The target is a SUEL-type lectin domain-containing protein from Percomorphaceae; domains of this family are best known for binding sugars. The binder is a small helical protein of 83 residues. Structures and outcomes here are all computed, not measured: each verdict on binding is a prediction that rests on a modelled interface.

Target sequence: RSVACEQSFVNLQCGQVIFVHGADYGRHDPTTCSYGRPASQIQNVQCSSPTHKVAQSCDGKSSCAVKASNSVFGDPCVGTYKYLEVAYSCRCM

Starting design, the first template: QLFNFSSAKQKLYAPAMNEGEKRLKEAYEKAGGDSDKTFAEAIDITAEIYNSFKAKNPQITDKKEFAKVFSAYLEIHLDKLLQ

Structure prediction before any mutation:
């Protein structure tokens, strides 16, 4: 599992090949990426946007970077400080 | 590039887009160019304008389209300010 707060990058690194199992851009808990944020920006924990875009960008590569941003994924919940969660594995050749 | 909507939709969204740009610039100047403070304000500014737009335009059925484009538009503008 890799997590990037909104406006930062998820950086995936494998010695061989990345396989993305799933990704979601949103917020599912009040504590991830919460430091210094007002409660109004982190209290909506029902913010979900499952996405294939990380797999599309990263599968088959040994490394990749994806920006956790509204411009990449759209904004599933305006006013919420979001994060990108990626479940992935490294596949040996 | 920012917009690929019809003329009618561009006219409908433009006031909210223009207000967002103005308020983001004001937040940037008030924060003295601090990127973290500006971005924290940008989240609230985006939400306030989006909610005002929804309240003023209850007839619009595709509010998700506006939210996606509006947030992306303001993010691009914010990135330019923080350069």
């Amino acid at each position: 599992r890799s997590v990037a707060c909104e406006q930062s990058f998820v950086n995936l690194q494998c010695g061989q090949v990345i396989f993305v199992h799933g990704a979601d851009y949103g917020r599912h808990d009040p504590t991830t990426c919460s430091y210094g944020r007002p409660a109004s920006q982190i209290q909506n924990v029902q913010c979900s946007s499952p996405t294939h875009k990380v797999a599309q960008s990263c599968d088959g590569k040994s490394s990749c970077a994806v920006k956790a941003s509204n411009s990449v994924f759209g904004d599933p919940c305006v006013g919420t400080y979001k994060y990108l969660e990626v479940a992935y594995s490294c596949r040996c050749m | 590039q920012l917009f690929n909507f019809s003329s009618a939709k561009q006219k409908l969204y433009a006031p909210a887009m223009n207000e967002g740009e103005k308020r983001l610039k004001e937040a940037y100047e008030k924060a003295g160019g601090d990127s973290d403070k500006t971005f924290a304000e940008a989240i609230d500014i985006t939400a306030e304008i989006y909610n005002s737009f929804k309240a003023k335009n209850p007839q619009i059925t595709d509010k998700k389209e506006f939210a996606k484009v509006f947030s992306a538009y303001l993010e691009i503008h914010l990135d330019k300010l923080l350069q």

In the starting model, helices 2 and 3 of the binder carry the interface. On helix 2, F39 rests against target E6, Q7 and Y81, and I43 sits on target Q41, G79 and Y81. The backbone of A40 and the side chain of D44 both hydrogen-bond to target Q41, while A47 and Y50 cover target V78. On helix 3, K68 lies against target G74, and binder S71 meets target N70 and D75, with a hydrogen bond to D75. A72 touches target S71. E75 hydrogen-bonds to target S71 and to the backbone of target N70 and S71, though its negative charge lies near that of target E6. D79 pairs with target K67 and hydrogen-bonds to target Q7.

Each round edits the current template, and an edit is carried forward only if the calculation prefers it.

## Round 1: A40D/I43L/I76K

A40 offers its backbone to target Q41, I43 packs on target Q41, G79 and Y81, and I76 has no steady contact. The edits bring in an acid, a reshaped hydrophobic residue and a positive charge.

The trio is predicted to destabilize the complex, so the template stays. D40 does form a salt bridge with target R37, but its backbone bond to Q41 is gone. L43 loses G79, K76 only grazes target S71, and A72 lets go of target S71. The new charge pair probably doesn't repay these losses, though the three edits can't be separated.

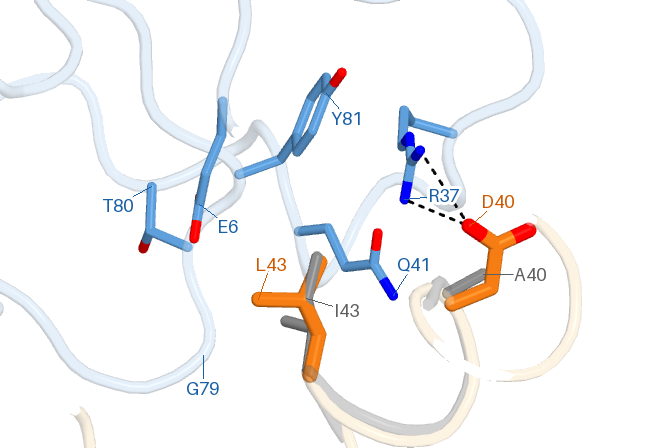
Close-up of I43L and A40D near target R37, Q41, G79 and Y81, with the old side chains gray, the new ones orange and the target's residues blue. Throughout, dashed lines are the polar contacts of just the one model drawn; the text goes by what most predictions agree on, which may be fewer bonds.

## Round 2: D79E

D79, on helix 3, hydrogen-bonds to target Q7 and forms a salt bridge with target K67. The edit keeps the negative charge and lengthens the side chain.

It is predicted to be harmless, with no real change either way, and the template stays. E79 keeps the salt bridge with K67 but loses the bond to Q7, which E75 picks up instead. The kept charge likely explains the even result.

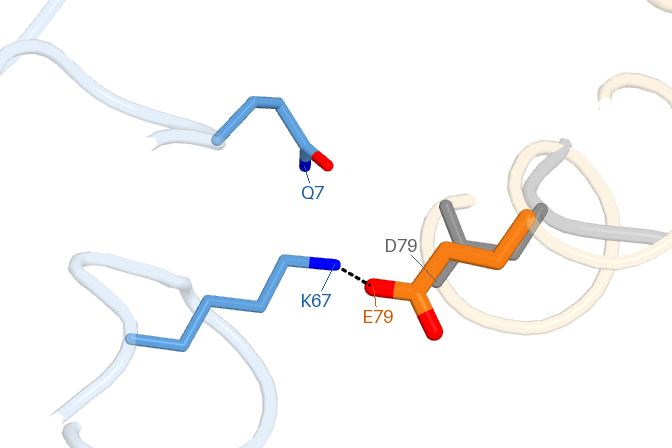
Close-up of D79E beside target Q7 and K67.

## Round 3: I43L

This edit tests leucine alone at position 43, where I43 packs on target Q41, G79 and Y81. The two side chains have the same size and polarity and differ only in where they branch.

The edit is strongly disfavored by the calculation, and I43 stays. The model finds no placement it trusts, so there are no new contacts to read. Shape may matter here, but the contacts don't explain so large a drop, especially as L43 held a readable pose in round 1.

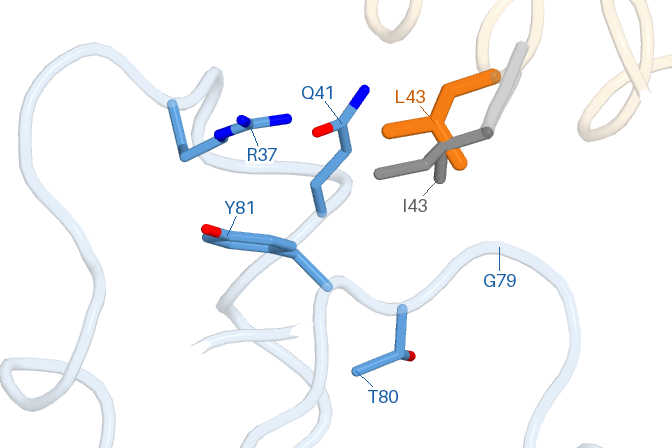
Close-up of I43L, the variant laid onto the earlier design's pose, with target Q41, G79 and Y81.

## Round 4: A47E/Y50F

A47 and Y50 both pack on target V78. One edit puts a charged side chain in place of a small one; the other removes the tyrosine's hydroxyl and keeps its ring.

Together they are much less likely to bind, by the model, and neither is kept. The pose is no longer reliable. A charge facing hydrophobic V78 is a plausible cause, but Y50F is never tried alone, so its share is unknown.

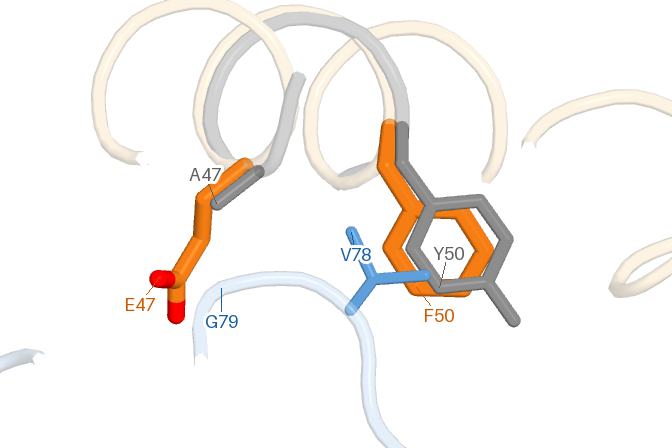
Close-up of A47E and Y50F, the variant laid onto the earlier design's pose, with target V78 and G79.

## Round 5: F5L/D36E/A40T

F5 lies in a loop and D36 on helix 2, neither with a steady target contact. A40 gives its backbone hydrogen bond to target Q41. The edits trim an aromatic, lengthen an acid and add a small polar side chain.

The set is predicted to stabilize the complex, and all three edits enter the template. E36 now forms a salt bridge with target R37. T40 keeps the backbone bond to Q41, adds a hydrogen bond to R37 and packs on target P38. The new contacts with positively charged R37 probably help, while L5 still touches nothing on the target. No single edit can claim the gain.

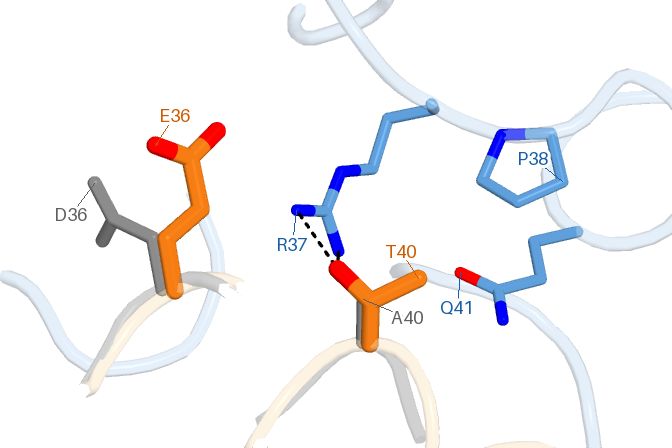
Close-up of A40T and D36E near target R37, P38 and Q41.

## Round 6: E36R/D44N/A67D

E36 pairs with target R37, D44 hydrogen-bonds to target Q41, and A67 on helix 3 lies at the margin of target D75 and V78. The edits reverse one charge, remove another and add a third.

The combination is predicted to be very harmful, and the template stands. No dependable pose remains. R36 would set positive against positive at R37, and D67 negative near negative at target D75; either repulsion could contribute.

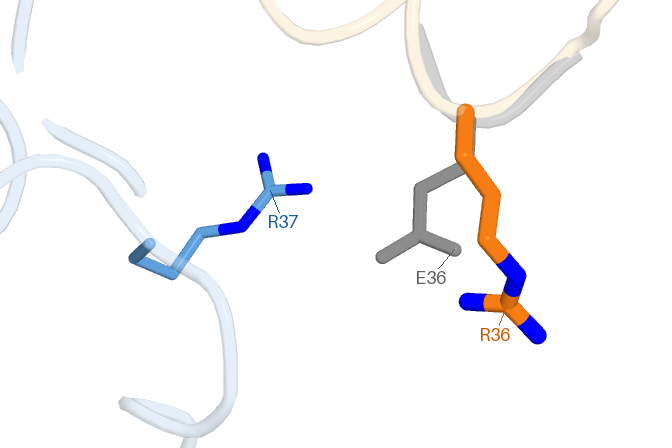
Close-up of E36R, the variant laid onto the earlier design's pose, with target R37.

## Round 7: E36L/A67I/E75D

E36 again holds target R37, and A67 sits at the edge of target D75 and V78. E75 packs on target S69 and N70 and bonds to N70 and S71. The edits swap an acid for a hydrophobic residue, enlarge an alanine and shorten an acid.

This set is far less likely to bind, by the model, and is dropped. The interface can't be placed with confidence. D75 keeps the charge but has less reach, which may cost it some of those bonds, though the other two edits could be as much to blame.

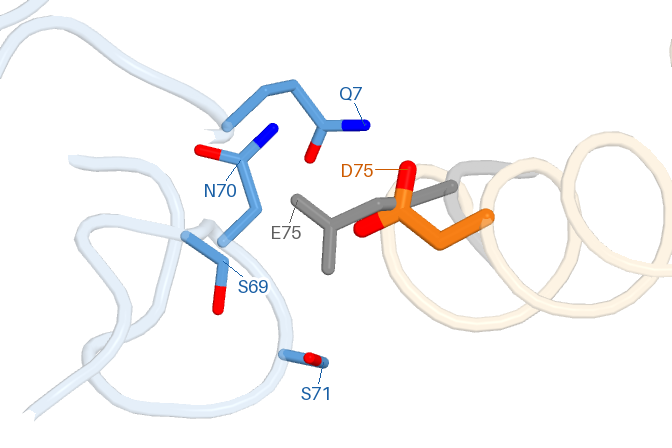
Close-up of E75D, the variant laid onto the earlier design's pose, with target Q7, S69, N70 and S71.

## Round 8: A67E/A72W

A67 barely reaches target D75 and V78, and A72 packs on target S71. Both small residues become large ones, the first charged and the second aromatic.

The pair is predicted to destabilize the complex severely, so both alanines remain. W72 still packs on target S71, but binder S71 no longer packs on target N70 or D75, and E67 makes no steady contact. The added bulk probably disturbs a close fit on helix 3. E75 also moves away from target E6, a relief that doesn't rescue the design.

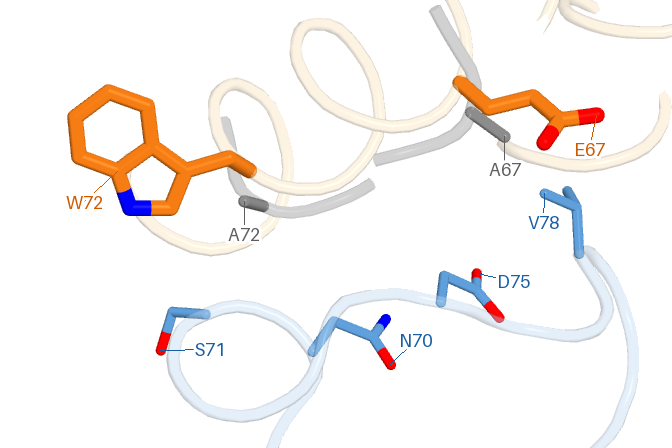
Close-up of A72W and A67E near target N70, S71, D75 and V78.

## Round 9: E36L

Here the leucine at position 36 is tried alone, in place of the glutamate that forms a salt bridge with target R37.

The edit is disfavored by the calculation, and E36 stays. L36 only brushes R37. Elsewhere, T46 gains packing on target V78, and D79 loses its hydrogen bond to target Q7. Losing the charge opposite R37 is the likeliest reason.

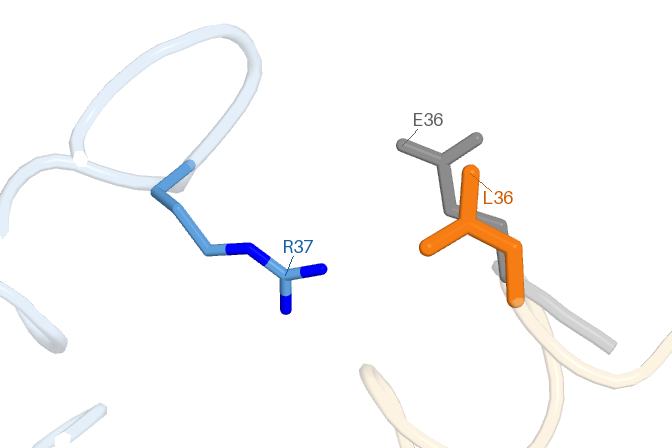
Close-up of E36L beside target R37.

## Round 10: T38V/D79E

T38, on helix 2, has no steady target contact. D79 bonds to target Q7 and K67, and its edit to glutamate returns from round 2, now on a changed template.

The pair is predicted to be helpful, and both edits are carried forward. V38 still touches nothing on the target, and E79 keeps the salt bridge with K67. Nearby, F39 adds packing on target R37, and E75 gains both a hydrogen bond and packing at Q7. D79E made no difference on the starting design, so T38V, or the pairing on this template, may supply the gain; the round can't say which.

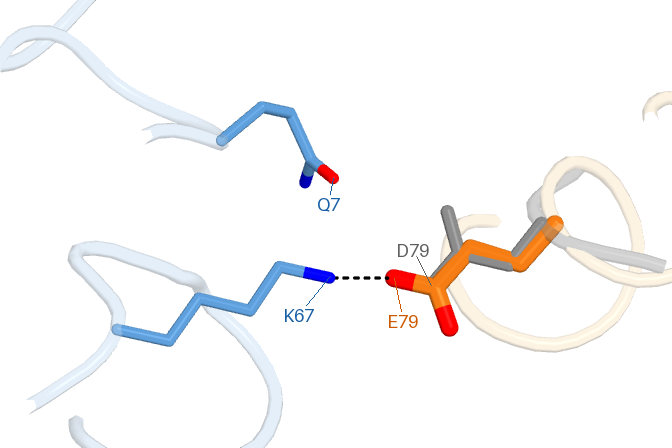
Close-up of D79E beside target Q7 and K67.

## Round 11: F39V/I43L/S71M

F39 packs on target E6, Q7, R37 and Y81, I43 on target Q41, G79 and Y81, and binder S71 on target N70 and D75 with a hydrogen bond to D75. The edits shrink an aromatic, reshape a hydrophobic residue and replace a small polar one with a long, greasy one.

The trio is strongly disfavored by the calculation, and none of it is kept. No trustworthy pose survives. V39 gives up the aromatic ring and M71 can't replace serine's hydrogen bond; either may matter, and I43L already failed alone in round 3.

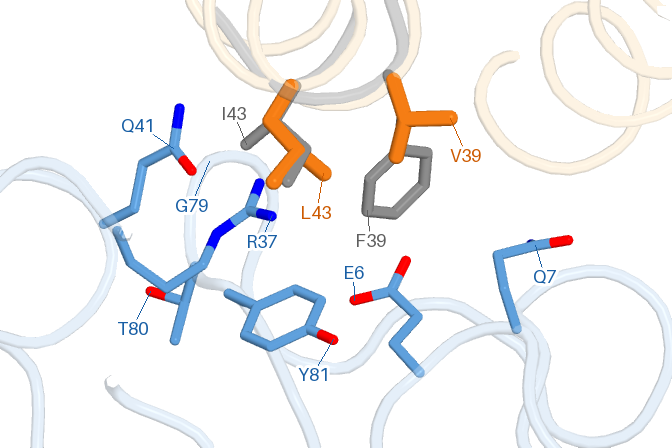
Close-up of I43L and F39V, the variant laid onto the earlier design's pose, with target E6, Q7, R37, Q41, G79 and Y81.

## Round 12: I43D/E75Q

I43 packs on target Q41, G79 and Y81. E75 bonds to target Q7, N70 and S71 and lies close to target E6. One edit puts a charge in a hydrophobic spot; the other removes a charge at nearly the same size.

Together they are predicted to be severely harmful, and the template holds. The model loses its pose. D43 is poorly suited to packing, a likely problem, while Q75 would ease the repulsion from E6 without any visible benefit.

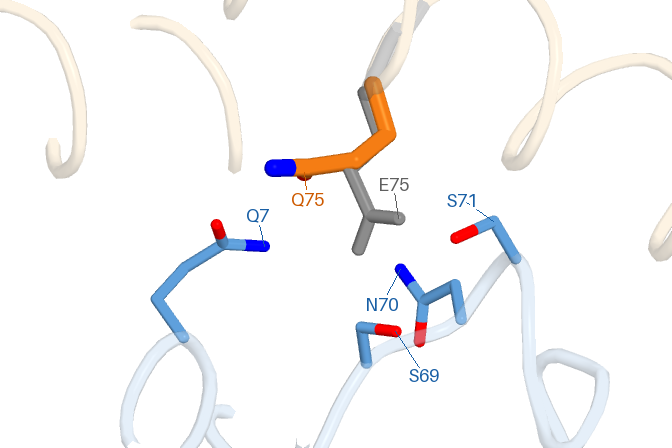
Close-up of E75Q, the variant laid onto the earlier design's pose, with target Q7, S69, N70 and S71.

## Round 13: E75H

Now E75 changes alone. It holds target Q7, N70 and S71 through hydrogen bonds and also packs on S69. Histidine is polar too, but carries a ring and no negative charge.

The complex is much less likely to form, by the model, and E75 stays. No confident arrangement is left to inspect. Histidine probably can't reproduce glutamate's set of bonds.

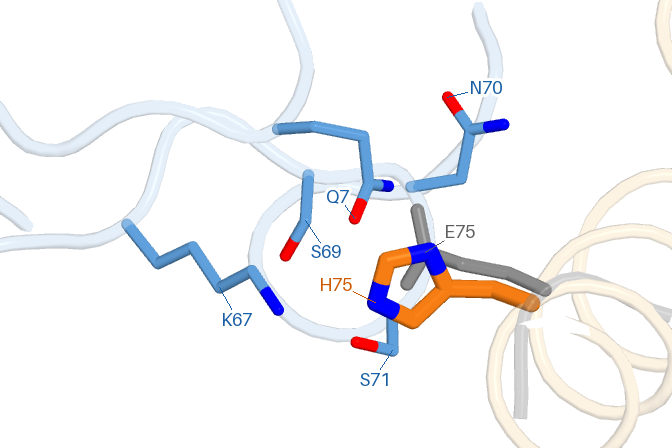
Close-up of E75H, the variant laid onto the earlier design's pose, with target Q7, S69, N70 and S71.

## Round 14: T40D/I43W/S71Q

T40 bonds to target R37 and Q41 and packs on target P38. I43 packs on target Q41, G79 and Y81, and binder S71 meets target N70 and D75. The edits add a charge, a large aromatic and a longer polar side chain.

The set is predicted to destabilize the complex strongly, and the template is unchanged. The pose falls apart in the model. W43 is much larger than isoleucine and may not fit, but the three effects can't be told apart.

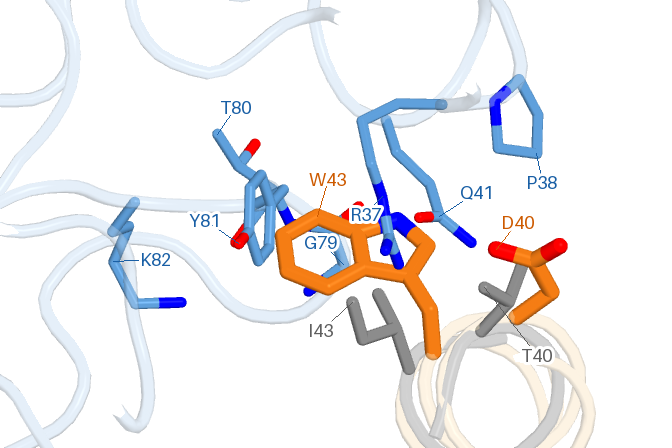
Close-up of I43W and T40D, the variant laid onto the earlier design's pose, with target R37, P38, Q41, G79 and Y81.

## Round 15: D44A/S71Y

D44 hydrogen-bonds to target Q41, and binder S71 packs on target N70 and D75 while bonding to D75. Alanine removes the first polar group; tyrosine puts a bulky ring in the second place.

The pair is heavily disfavored by the calculation, and both old residues stay. No reliable contacts remain. A44 can't make the side-chain bond to Q41, and Y71 may be too large for its site.

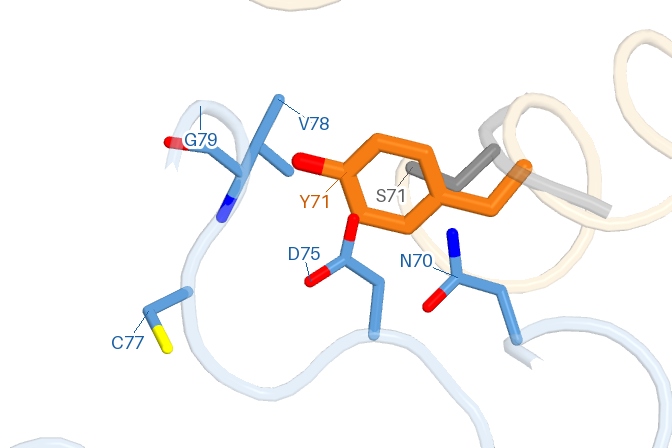
Close-up of S71Y, the variant laid onto the earlier design's pose, with target N70, D75 and V78.

## Round 16: A72M

A72 packs on target S71. The edit puts a longer, flexible hydrophobic side chain there, with nothing else altered.

It is predicted to be harmful, and A72 stays. M72 packs on target S71 and also reaches G74, while E75 gains a hydrogen bond to target S69 and loses its packing on Q7. By contacts alone this looks like a fair trade, so they don't explain the result.

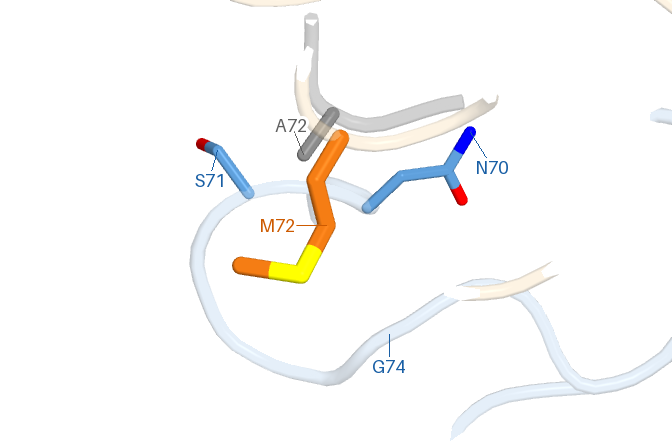
Close-up of A72M near target N70, S71 and G74.

## Round 17: I43L/T46V/A67I

I43 packs on target Q41, G79 and Y81, T46 skims target V78, and A67 lies at the edge of target D75 and V78. All three edits install branched hydrophobic side chains.

The set is predicted to be very harmful, and the template stays. Again the model can't settle on a pose. I43L alone already had this effect in round 3, so T46V and A67I can't be judged here.

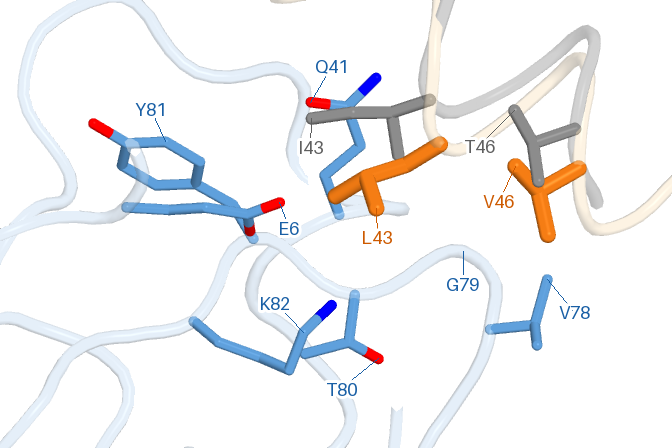
Close-up of I43L and T46V, the variant laid onto the earlier design's pose, with target Q41, V78, G79 and Y81.

## Round 18: F39W

F39 packs on target E6, Q7, R37 and Y81. The edit exchanges one aromatic for a larger one.

It is favored by the calculation, and W39 enters the template. W39 is listed against Q7 only, while I76 gains packing on target S71. The shorter contact list doesn't explain the gain; the larger aromatic surface may play a part.

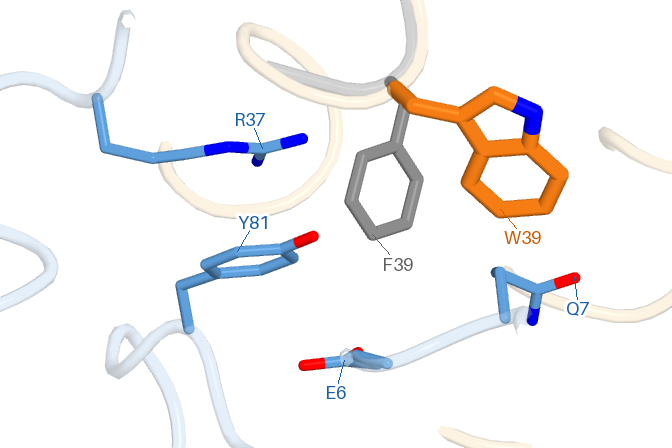
Close-up of F39W near target E6, Q7, R37 and Y81.

## The final design

The template after round 18 is the best of the run, and is predicted to bind far better than the starting design. It carries F5L, D36E, T38V, F39W, A40T and D79E.

Final design: QLFNLSSAKQKLYAPAMNEGEKRLKEAYEKAGGDSEKVWTEAIDITAEIYNSFKAKNPQITDKKEFAKVFSAYLEIHLEKLLQ

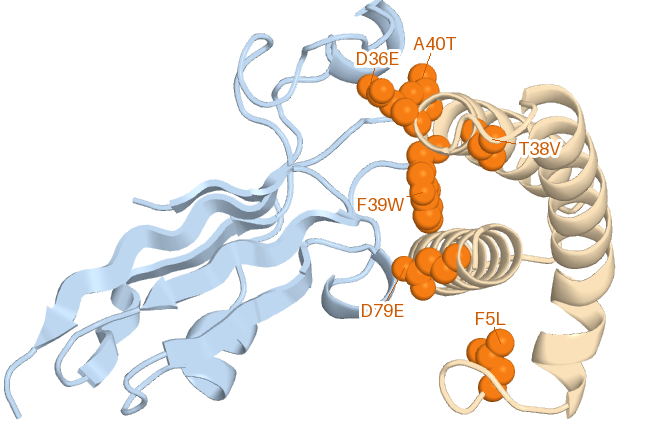
The whole final complex, with the target pale blue, the binder pale orange and the side chains that differ from the start shown as orange spheres.

## What this target wants from a binder

The predictions favor two helices with different jobs. Helix 2 supplies the hydrophobic contact. Position 43 should stay isoleucine: leucine fails alone, and aspartate and tryptophan fail in company. Position 39 favors a large aromatic, with tryptophan ahead of phenylalanine. A47 and Y50 cover target V78 and are best left alone, though they were only changed together. D44 reaches target Q41, and both sets that replaced it fail.

Near target R37, an acid at position 36 is the safer choice, since leucine alone is worse. Threonine at 40 arrived with a winning set, while both sets with aspartate there lost. In the final model, neither E36 nor T40 keeps a steady contact with R37, so their roles remain less certain.

Helix 3 supplies polar contacts at close quarters. Glutamate at 75 looks essential: histidine fails alone, and aspartate and glutamine fail in sets, even though glutamate sits near target E6. Position 79 needs a negative charge for target K67, and either acid serves. Small residues suit positions 67, 71 and 72, though only A72M was tested alone.

The things to avoid are bulk on the close face of helix 3, charge in the hydrophobic contacts of helix 2, and positive charge facing R37. Extra contacts are no guarantee either: A72M gains some and is predicted to be worse, while F39W lists fewer and is predicted to be better.